# An antibody Fv against an ArsR family regulator

The binder covered a mostly helical surface on its target, a DNA-binding transcriptional regulator of the ArsR family. The patch took in two helices, the loop between them and the edge of a nearby strand, and it mixed nonpolar side chains, exposed backbone and positive charge.

Target sequence: MPDPLRAFADPTRRALLTELRVRDGQTLFELCTRLAQHHGLTPTRQAVSQHLDVLAEAGLVDRHKVGRTLVHHLDLTPLRQALAPWADLLQPDDAHPEEHREDPPDEHPCR

Starting Fv: VH: QVQLVQSGAEVKKPGASVKVSCKASGYTIADYFIHWVRQAPGQGLEWMGYILPSNGLTKYNEKFRGKATMTSDTSASTAYMELSSLRSDDTAVYYCARPSDDSDGLLYWGQGTTVTVSS VL: DIVMTQSPSTLSASVGDRVTITCKASQDIDDYLAWYQQKPGKAPKLLISDADYLESGVPSRFSGSGSGTEFTLTISSLQPDDFATYFCQQHSSYPFTFGQGTKLEIK

This is the structural model for those sequences.
């Protein structure tokens, strides 16, 4: 099964997921334009198509045809599932009960 | 309906510069790349690069980097290409073009601007 | 740069003929190829995108085929309006490159 964490690691693929989070249901043309507009990235349509294939294989993008165009939808479920075993590690220190105490500025133990 | 209308023919001396305009109508220029393509007399077509007018982002064919400068003015719905330090081998027709909605195929073309460089 | 090589460079044919123009890429470009028609003094006109997609308003006697490195443009029955120069263009990799052109002349 393709690893959603490896799919997410690429900066261009993160930019694609960001754009789909902002506006779901985009074509390859729209995504290429938004990569240039918002991220300063100018990959070819072929290169973006290959990135979208990787994302689709990892379950992070669903797609279907509308006429001759392919419309892409975001699905972050596999990424959330890959990160779920690591939830405690990812918690900010200030989210623990110590964050709610009015102790002196003695910081979090693991600093 | 989409139209690209270019500025008129230019005759220049070597060493001069020229700025070709490409005015778009029938769509929002900010939303689409504008490509520039040149054609020397009796020759084939050469892709020079493109600009995204919404933010001015450019991509140049390296052959033309330093020769061509692409800019745009979205409030005027116009893209520009300036050629600097003109030489006789810069004599060509210069086209602006916009891709289709579905591919990189260049669907809409300006009428072309002939630039002639002669001493 | 990807080199696009068209053959033949010049083709003489008669109205009603079937003609085929070939475009070869120096490396695999999948189906990221367009075909254009150009008449003297005019801008190119897009005929076919993505190797085989006939653009709206282009007569059905035009067709494209191929993928990878070899592509063809076919005109099934030449009309007088079809005498022009034809170019292929790849858009798989920067810079986007054109073939050198095929001039289709009346016999």
């Amino acid at each position: 099964m393709p690893d959603p964490l490896r799919a997410f690691a690429d900066p261009t693929r993160r930019a694609l997921l960001t754009e789909l989070r902002v506006r779901d249901g985009q074509t390859l043309f729209e995504l290429c334009t938004r990569l240039a507009q918002h991220h300063g990235l100018t990959p070819t349509r072929q290169a973006v198509s290959q990135h979208l294939d990787v994302l689709a294989e990892a379950g992070l993008v669903d797609r279907h045809k509308v006429g001759r165009t392919l419309v892409h939808h975001l699905d972050l479920t596999p990424l959330r599932q890959a990160l779920a075993p690591w939830a405690d590690l990812l918690q900010p220190d200030d989210a623990h009960p110590e964050e709610h105490r009015e102790d002196p500025p003695d910081e979090h133990p693991c600093r | 309906q989409v139209q690209l209308v270019q500025s008129g023919a230019e005759v220049k001396k070597p060493g001069a510069s020229v700025k070709v305009s490409c005015k778009a109508s029938g769509y929002t220029i900010a939303d689409y790349f504008i490509h520039w393509v040149r054609q020397a007399p009796g020759q084939g077509l050469e892709w020079m690069g493109y600009i995204l007018p919404s933010n001015g982002l450019t991509k140049y064919n390296e052959k033309f980097r330093g020769k061509a400068t692409m800019t745009s003015d979205t409030s005027a719905s116009t893209a520009y290409m300036e050629l600097s330090s003109l030489r006789s081998d810069d004599t060509a027709v210069y086209y602006c073009a916009r891709p289709s909605d579905d591919s990189d195929g260049l669907l809409y073309w300006g009428q072309g601007t002939t630039v002639t460089v002669s001493s | 740069d990807i080199v696009m090589t068209q053959s033949p460079s010049t083709l003489s044919a008669s109205v009603g003929d079937r003609v085929t123009i070939t475009c070869k890429a120096s490396q695999d470009i999948d189906d990221y190829l367009a075909w254009y028609q150009q008449k003297p003094g005019k801008a190119p006109k897009l005929l076919i995108s993505d190797a085989d997609y006939l653009e709206s308003g282009v007569p059905s006697r035009f067709s494209g085929s191929g993928s990878g490195t070899e592509f063809t443009l076919t005109i099934s029955s030449l009309q007088p309006d079809d005498f022009a120069t034809y170019f292929c263009q790849q858009h798989s990799s920067y810079p986007f490159t054109f073939g050198q052109g095929t001039k289709l002349e009346i016999k």

Residues are numbered sequentially along each chain, without an antibody numbering scheme. At the start, heavy-chain CDR-H1 and CDR-H2 lay around target Ala36, and CDR-H3 reached target Arg45. The light chain covered target Thr42, Thr44, Gln46 and Arg68. All structures and binding outcomes described here were computed, and none was measured. Each candidate was made from the best design up to that point, the baseline, and compared with it.

## The heavy-chain loops on the two helices

The first candidate changed heavy-chain asparagine 55 to leucine, and computed binding went down sharply. Asn55, in CDR-H2, had hydrogen bonded to the backbone of target Ala36 and Gln37, whereas the leucine variant could not be placed reliably on the target. Leucine is similar in size but has no polar group, so it probably left that backbone without a partner.

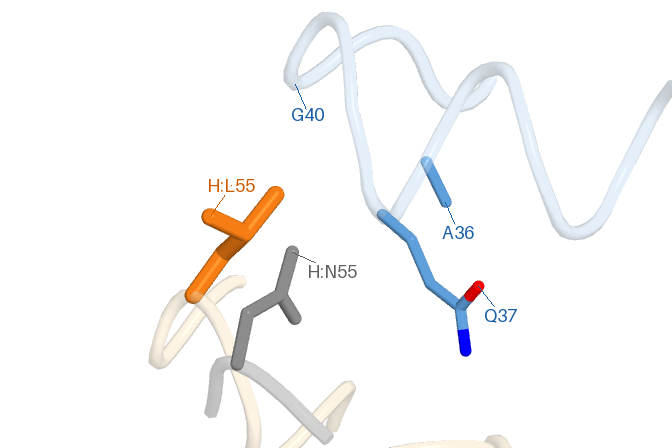
Heavy-chain asparagine 55 to leucine, with the old side chain in gray, the new one in orange, and target Ala36, Gln37 and Gly40 in blue. Dashes in these pictures mark polar contacts in a single prediction; only those that persist from model to model count as bonds in the text.

Swapping heavy-chain serine 103 to threonine sent computed binding up. The CDR-H3 serine had only grazed target Arg45; threonine brushed both Arg45 and target Phe29, and heavy-chain Phe33 gained packing against target Thr33. Such light contacts hardly account for the gain, although the branched side chain may have steadied the loop. This candidate became the baseline.

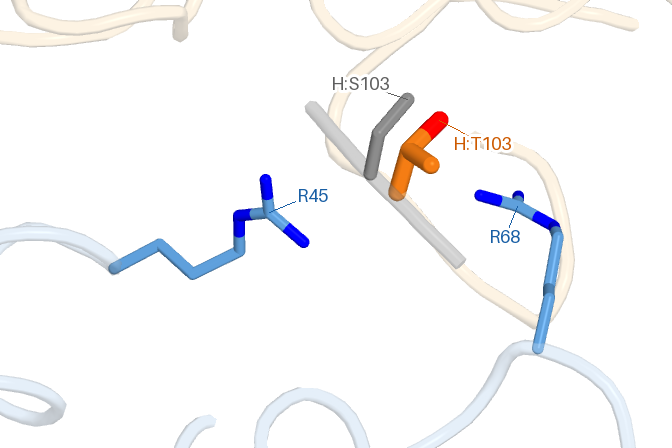
Heavy-chain serine 103 to threonine, shown with target Arg45 and Arg68.

## CDR-L3 and the stretch around target Thr44

With light-chain serine 92 changed to tyrosine, computed binding went down. The backbone hydrogen bond to target Thr44 survived, but serine's hydrogen bond to target Gln46 gave way to simple packing, and heavy-chain Phe33 lost its contact with target Thr33. A ring laid against the glutamine was apparently a poor exchange for a small, well-placed hydroxyl, and Ser92 stayed.

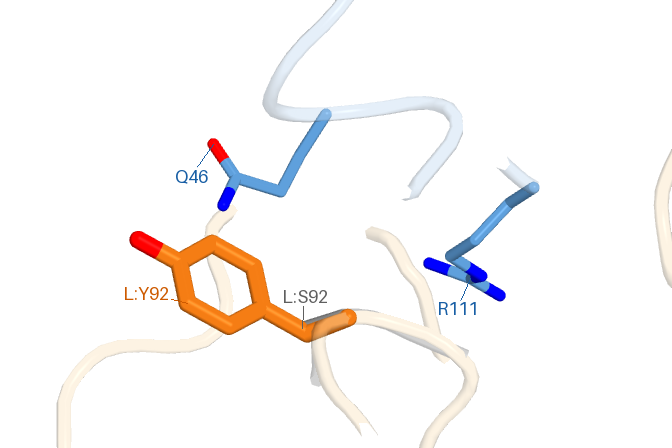
Light-chain serine 92 to tyrosine, shown with target Gln46 and Arg111.

Two positions along, the swap of light-chain tyrosine 94 to valine brought computed binding down steeply. Tyr94 had done two jobs, hydrogen bonding to the backbone of target Thr42 and resting against target Thr44. Valine is much shorter and has no hydroxyl, which may be why no dependable model of the complex emerged.

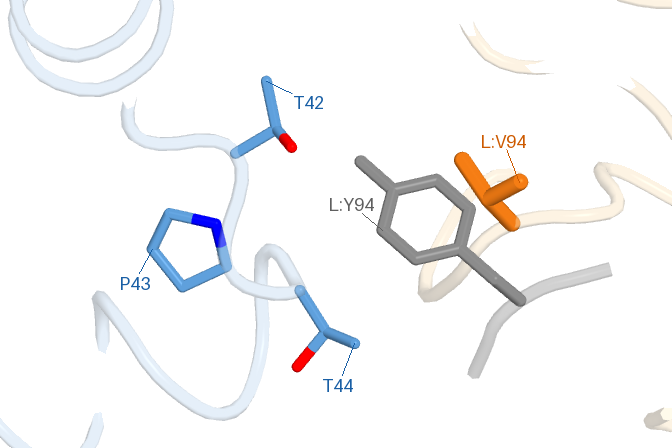
Light-chain tyrosine 94 to valine, beside target Thr42, Pro43 and Thr44.

## CDR-H1 and CDR-H2 around target Ala36

The next candidate took heavy-chain phenylalanine 33 to methionine, and computed binding fell a long way. The CDR-H1 ring had lain against target Thr33 and Ala36, and without it the position of the Fv became uncertain. Methionine is also hydrophobic, so the result suggested that a flat, rigid shape mattered against these small helical residues.

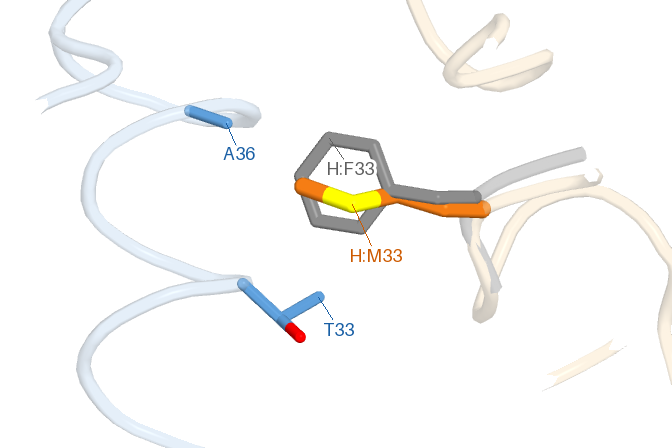
Heavy-chain phenylalanine 33 to methionine, with target Thr33 and Ala36.

Changing heavy-chain asparagine 55 to phenylalanine drove computed binding far down. The amide that had bonded to the backbone of target Ala36 and Gln37 was gone, and the model settled on no trustworthy arrangement. Extra nonpolar surface seemed unable to stand in for those hydrogen bonds.

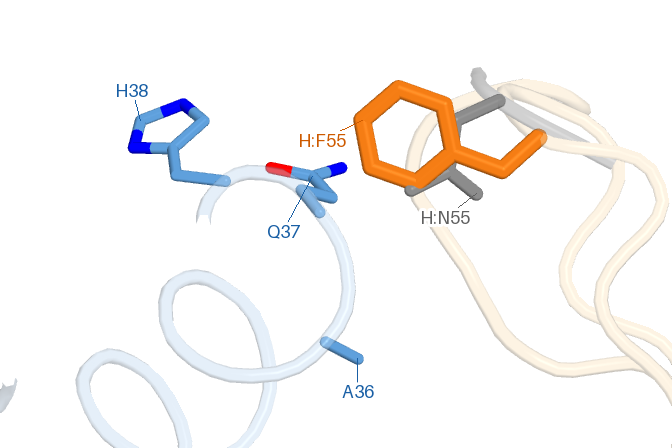
Heavy-chain asparagine 55 to phenylalanine, near target Ala36, Gln37 and His38.

One candidate combined three heavy-chain swaps: phenylalanine 33 to leucine, asparagine 55 to serine and threonine 103 to serine. Computed binding went down heavily, and the complex was too uncertain to yield new contacts. Together the swaps removed the ring on target Thr33 and Ala36, shortened the polar side chain that had reached the target backbone, and undid the earlier CDR-H3 change. Their separate costs could not be told apart.

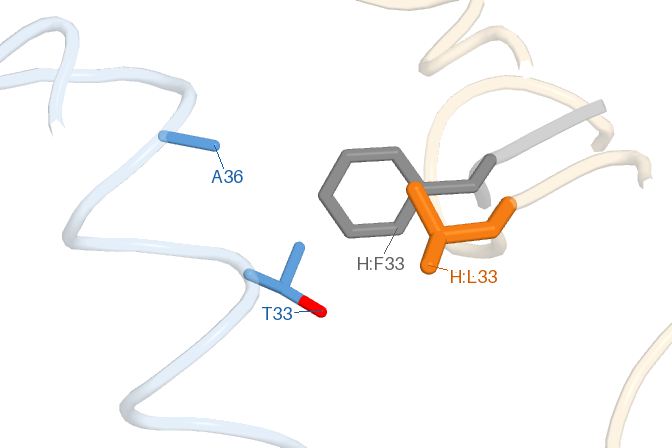
Heavy-chain phenylalanine 33 to leucine, with target Thr33 and Ala36.

When heavy-chain asparagine 55 went to tryptophan, computed binding dropped far below the baseline. No reliable binding geometry replaced the one that had included bonds to target Ala36 and Gln37. Tryptophan can donate a hydrogen bond, but from a bulky ring with a very different reach. Taken with leucine and phenylalanine, it suggested that this site called for a compact polar group.

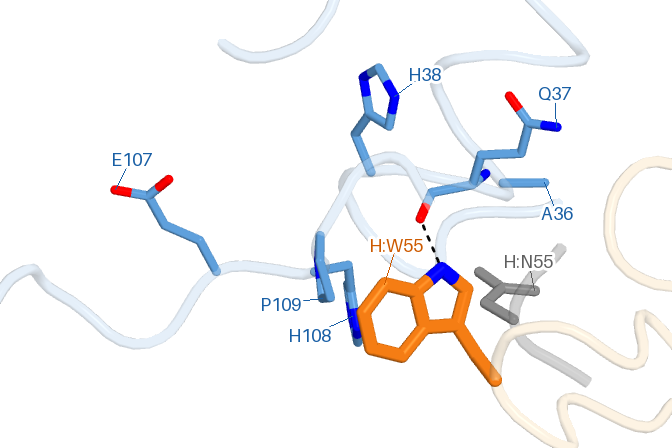
Heavy-chain asparagine 55 to tryptophan, with target Ala36, Gln37, His38, Glu107, His108 and Pro109.

## The binder loops around target Arg45 and Gln46

A swap of light-chain serine 92 to asparagine pushed computed binding down sharply. Ser92 had bonded to target Thr44 through its backbone and to target Gln46 through its side chain; with asparagine, the Fv had no convincing placement. Polarity alone was apparently insufficient, and serine's small size may have mattered. The contacts did not explain why asparagine fared worse than the larger tyrosine.

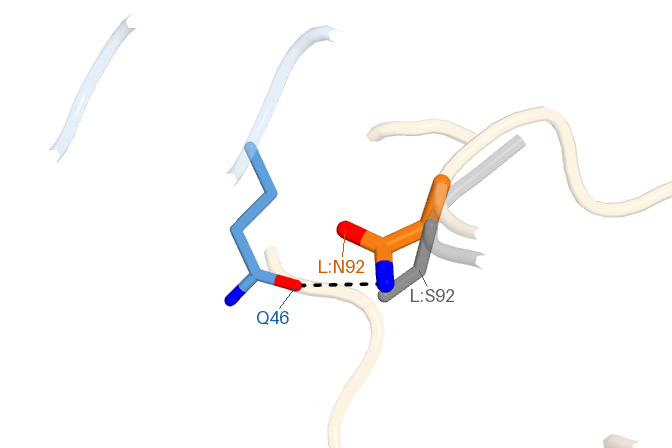
Light-chain serine 92 to asparagine, beside target Gln46.

Next door in CDR-L3, light-chain histidine 91 was changed to aspartate, and computed binding went up. Histidine had made only a glancing contact with target Thr44, whereas aspartate formed a salt bridge with target Arg45. Heavy-chain Thr103 now packed against that arginine too, and the salt bridge to it from heavy-chain Asp104, seen in the starting design, was regained. Heavy-chain Tyr32 lost its packing against target Phe29.

The likeliest reading was that a nearly idle position had acquired a charge complementary to the target's. Light-chain Asp91 joined heavy-chain Thr103 in the baseline.

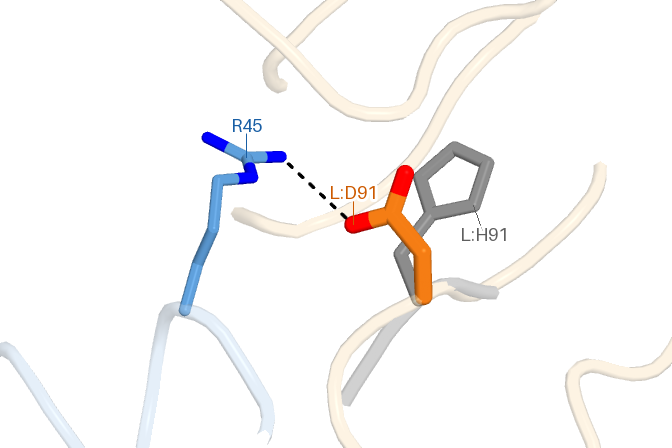
Light-chain histidine 91 to aspartate, shown with target Arg45.

The following candidate changed heavy-chain tyrosine 50 to tryptophan, light-chain aspartate 28 to glutamate and light-chain serine 93 to aspartate. Computed binding went down. Trp50 lay against target Thr42 as the tyrosine had, Glu28 only just reached target Gln46, and Asp93 kept the serine's faint contact with target Thr44. Meanwhile, heavy-chain Thr103 lost its packing against target Arg45. The set seemed to add little while disturbing an existing contact, though no single swap could be blamed, and none was kept.

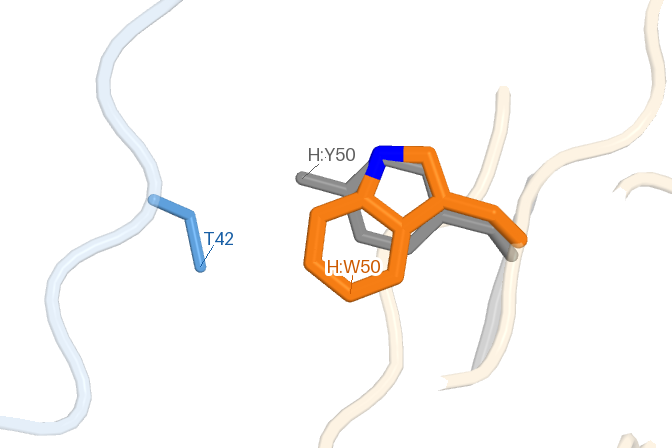
Heavy-chain tyrosine 50 to tryptophan, beside target Thr42.

## CDR-H1 against the helix face

Taking heavy-chain phenylalanine 33 to serine lowered computed binding. In this baseline the ring had rested on target Ala36, and serine made no lasting contact with the target. A salt bridge between light-chain Asp50 and target Arg68 also disappeared, hinting that the ring influenced how the whole Fv sat.

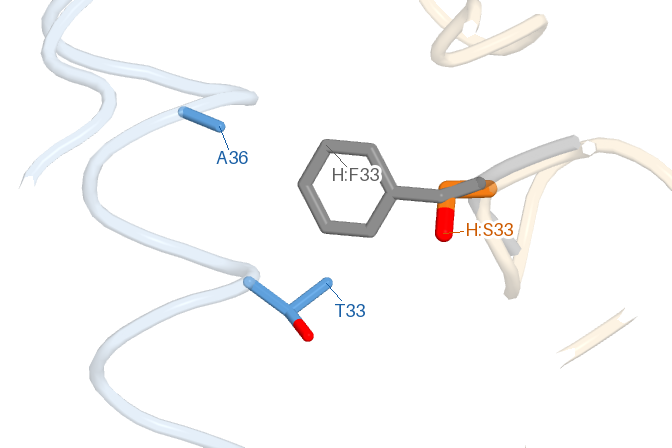
Heavy-chain phenylalanine 33 to serine, with target Thr33 and Ala36.

With heavy-chain phenylalanine 33 changed to valine, computed binding went down by a wide margin. Valine also failed to hold a contact with the target, and the bridge from light-chain Asp50 to target Arg68 was again lost. Heavy-chain Thr103 stopped packing against target Arg45, although light-chain Ser92 gained packing against target Gln46.

The extra loss at Arg45 may be why valine did worse than serine. Across methionine, serine and valine, hydrophobicity offered no protection, and the common factor was the missing ring.

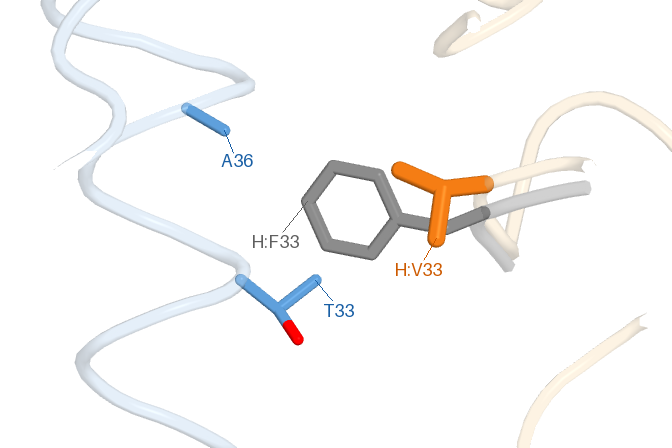
Heavy-chain phenylalanine 33 to valine, with target Thr33 and Ala36.

## CDR-H3 and the light-chain loops near target Arg68

Heavy-chain aspartate 102 to methionine was tried together with light-chain tyrosine 32 to leucine and light-chain tyrosine 94 to leucine. Computed binding fell steeply. Asp102 had skimmed target Phe29, Arg45, Arg68 and Thr69; Tyr32 had packed against target Arg45 and Gln46; and Tyr94 had held target Thr42 and Thr44. The new complex could not be modelled with confidence. The outcome agreed with the earlier loss of Tyr94, but removing a charge and a second ring could also have contributed.

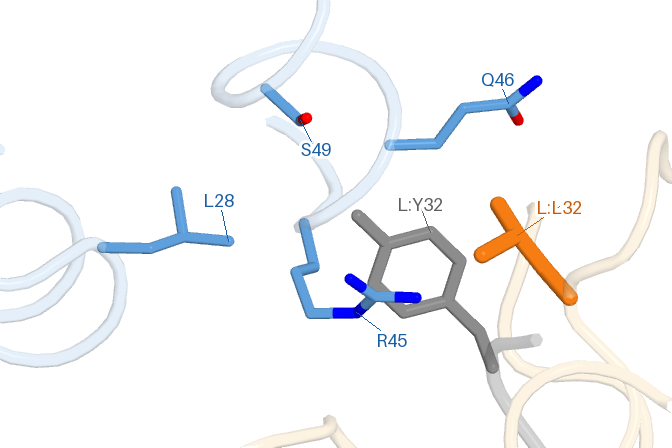
Light-chain tyrosine 32 to leucine, among target Leu28, Arg45, Gln46 and Ser49.

Another candidate carried heavy-chain aspartate 101 to arginine, light-chain tyrosine 53 to arginine and light-chain tyrosine 94 to valine, and its computed binding went far down. Asp101 had been in marginal contact with target Phe29, and Tyr53 had leaned on target Arg68. No credible arrangement was found afterwards. Added positive charge might have repelled the target's arginines, but valine at light-chain position 94 had already caused a large drop alone, so the other two swaps could not be judged.

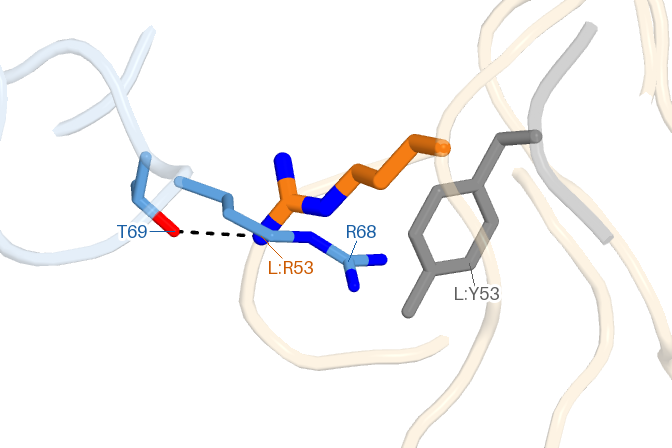
Light-chain tyrosine 53 to arginine, next to target Arg68 and Thr69.

## The heavy-chain loops between target Gln37 and Arg45

Three heavy-chain swaps came together next: aspartate 31 to asparagine, proline 53 to alanine and glycine 105 to tyrosine. Computed binding went up. Asn31 grazed target Thr33 and Gln37 just as the aspartate had, and position 53 had no consistent target contact before or after. Tyr105, however, hydrogen bonded to target Arg45, where glycine had offered no side chain.

The surrounding contacts shifted as well. Heavy-chain Asp104 gave up its packing and salt bridge with target Arg45 and, along with heavy-chain Phe33, came to rest against target Phe29. Light-chain Asp50 lost its bridge to target Arg68. The new hydrogen bond and fuller cover of Phe29 plausibly outweighed those losses, but no candidate isolated any of the three swaps. All three entered the baseline.

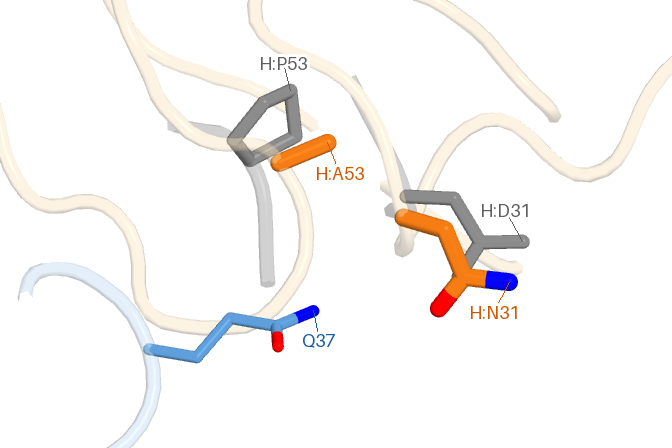
Heavy-chain aspartate 31 to asparagine and proline 53 to alanine, shown with target Gln37.

Changing heavy-chain threonine 103 to leucine took computed binding down sharply. Threonine had packed against target Arg45, whereas leucine merely brushed it and target Phe29. Heavy-chain Asp104 and Tyr105 picked up packing against Arg45, but heavy-chain Phe33 and Asp104 both lost theirs against Phe29. The larger side chain probably displaced CDR-H3 at a position that had accommodated serine and favored threonine, and Thr103 was retained.

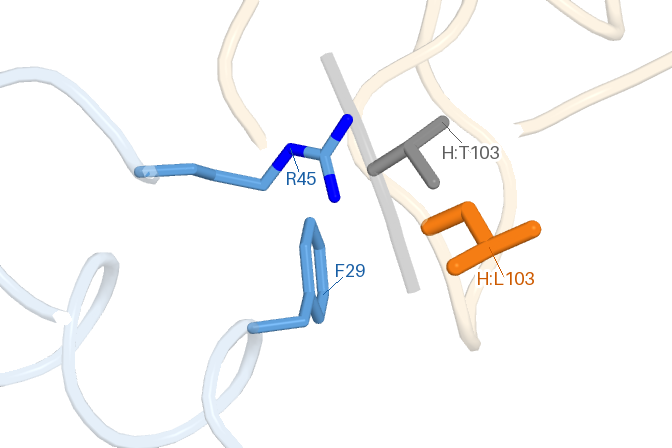
Heavy-chain threonine 103 to leucine, with target Phe29 and Arg45.

## The interface as a whole

The best design carried heavy-chain Asn31, Ala53, Thr103 and Tyr105 together with light-chain Asp91. Its computed binding was far above that of the starting Fv, and its interface was predicted with confidence.

Final Fv: VH: QVQLVQSGAEVKKPGASVKVSCKASGYTIANYFIHWVRQAPGQGLEWMGYILASNGLTKYNEKFRGKATMTSDTSASTAYMELSSLRSDDTAVYYCARPSDDTDYLLYWGQGTTVTVSS VL: DIVMTQSPSTLSASVGDRVTITCKASQDIDDYLAWYQQKPGKAPKLLISDADYLESGVPSRFSGSGSGTEFTLTISSLQPDDFATYFCQQDSSYPFTFGQGTKLEIK

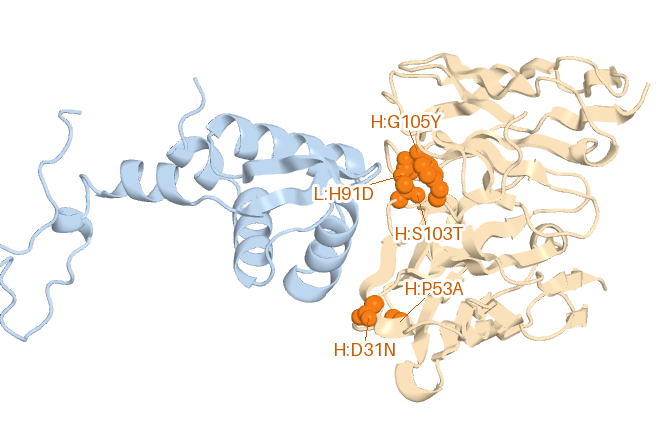
The whole final complex, with the target in pale blue, the binder in pale orange and the side chains that differ from the start as orange spheres.

Around target Ala36, the predictions favored a fit that depended on shape as well as chemistry. Heavy-chain Phe33 laid a ring across target Phe29, Thr33 and Ala36, while the compact amide of heavy-chain Asn55 bonded to the target backbone. Heavy-chain Leu52 and Leu57 added nonpolar packing, although neither was varied. From target Thr42 to Gln46, the preferred partners were a long, hydroxyl-bearing ring at light-chain position 94 and a small hydroxyl at light-chain position 92.

At target Arg45, the predictions favored an acidic, polar surround, and every step up in computed binding included a swap near that residue. In the best design it received salt bridges from light-chain Asp50 and Asp91, a hydrogen bond from heavy-chain Tyr105, and packing from heavy-chain Thr103 and light-chain Tyr32.

The predictions argued against removing the ring at heavy-chain position 33 or light-chain position 94, putting hydrophobic bulk at heavy-chain position 55 or 103, and enlarging light-chain Ser92. They favored keeping those residues and using lightly engaged positions nearby to supply charged or hydrogen-bonding partners for target Arg45.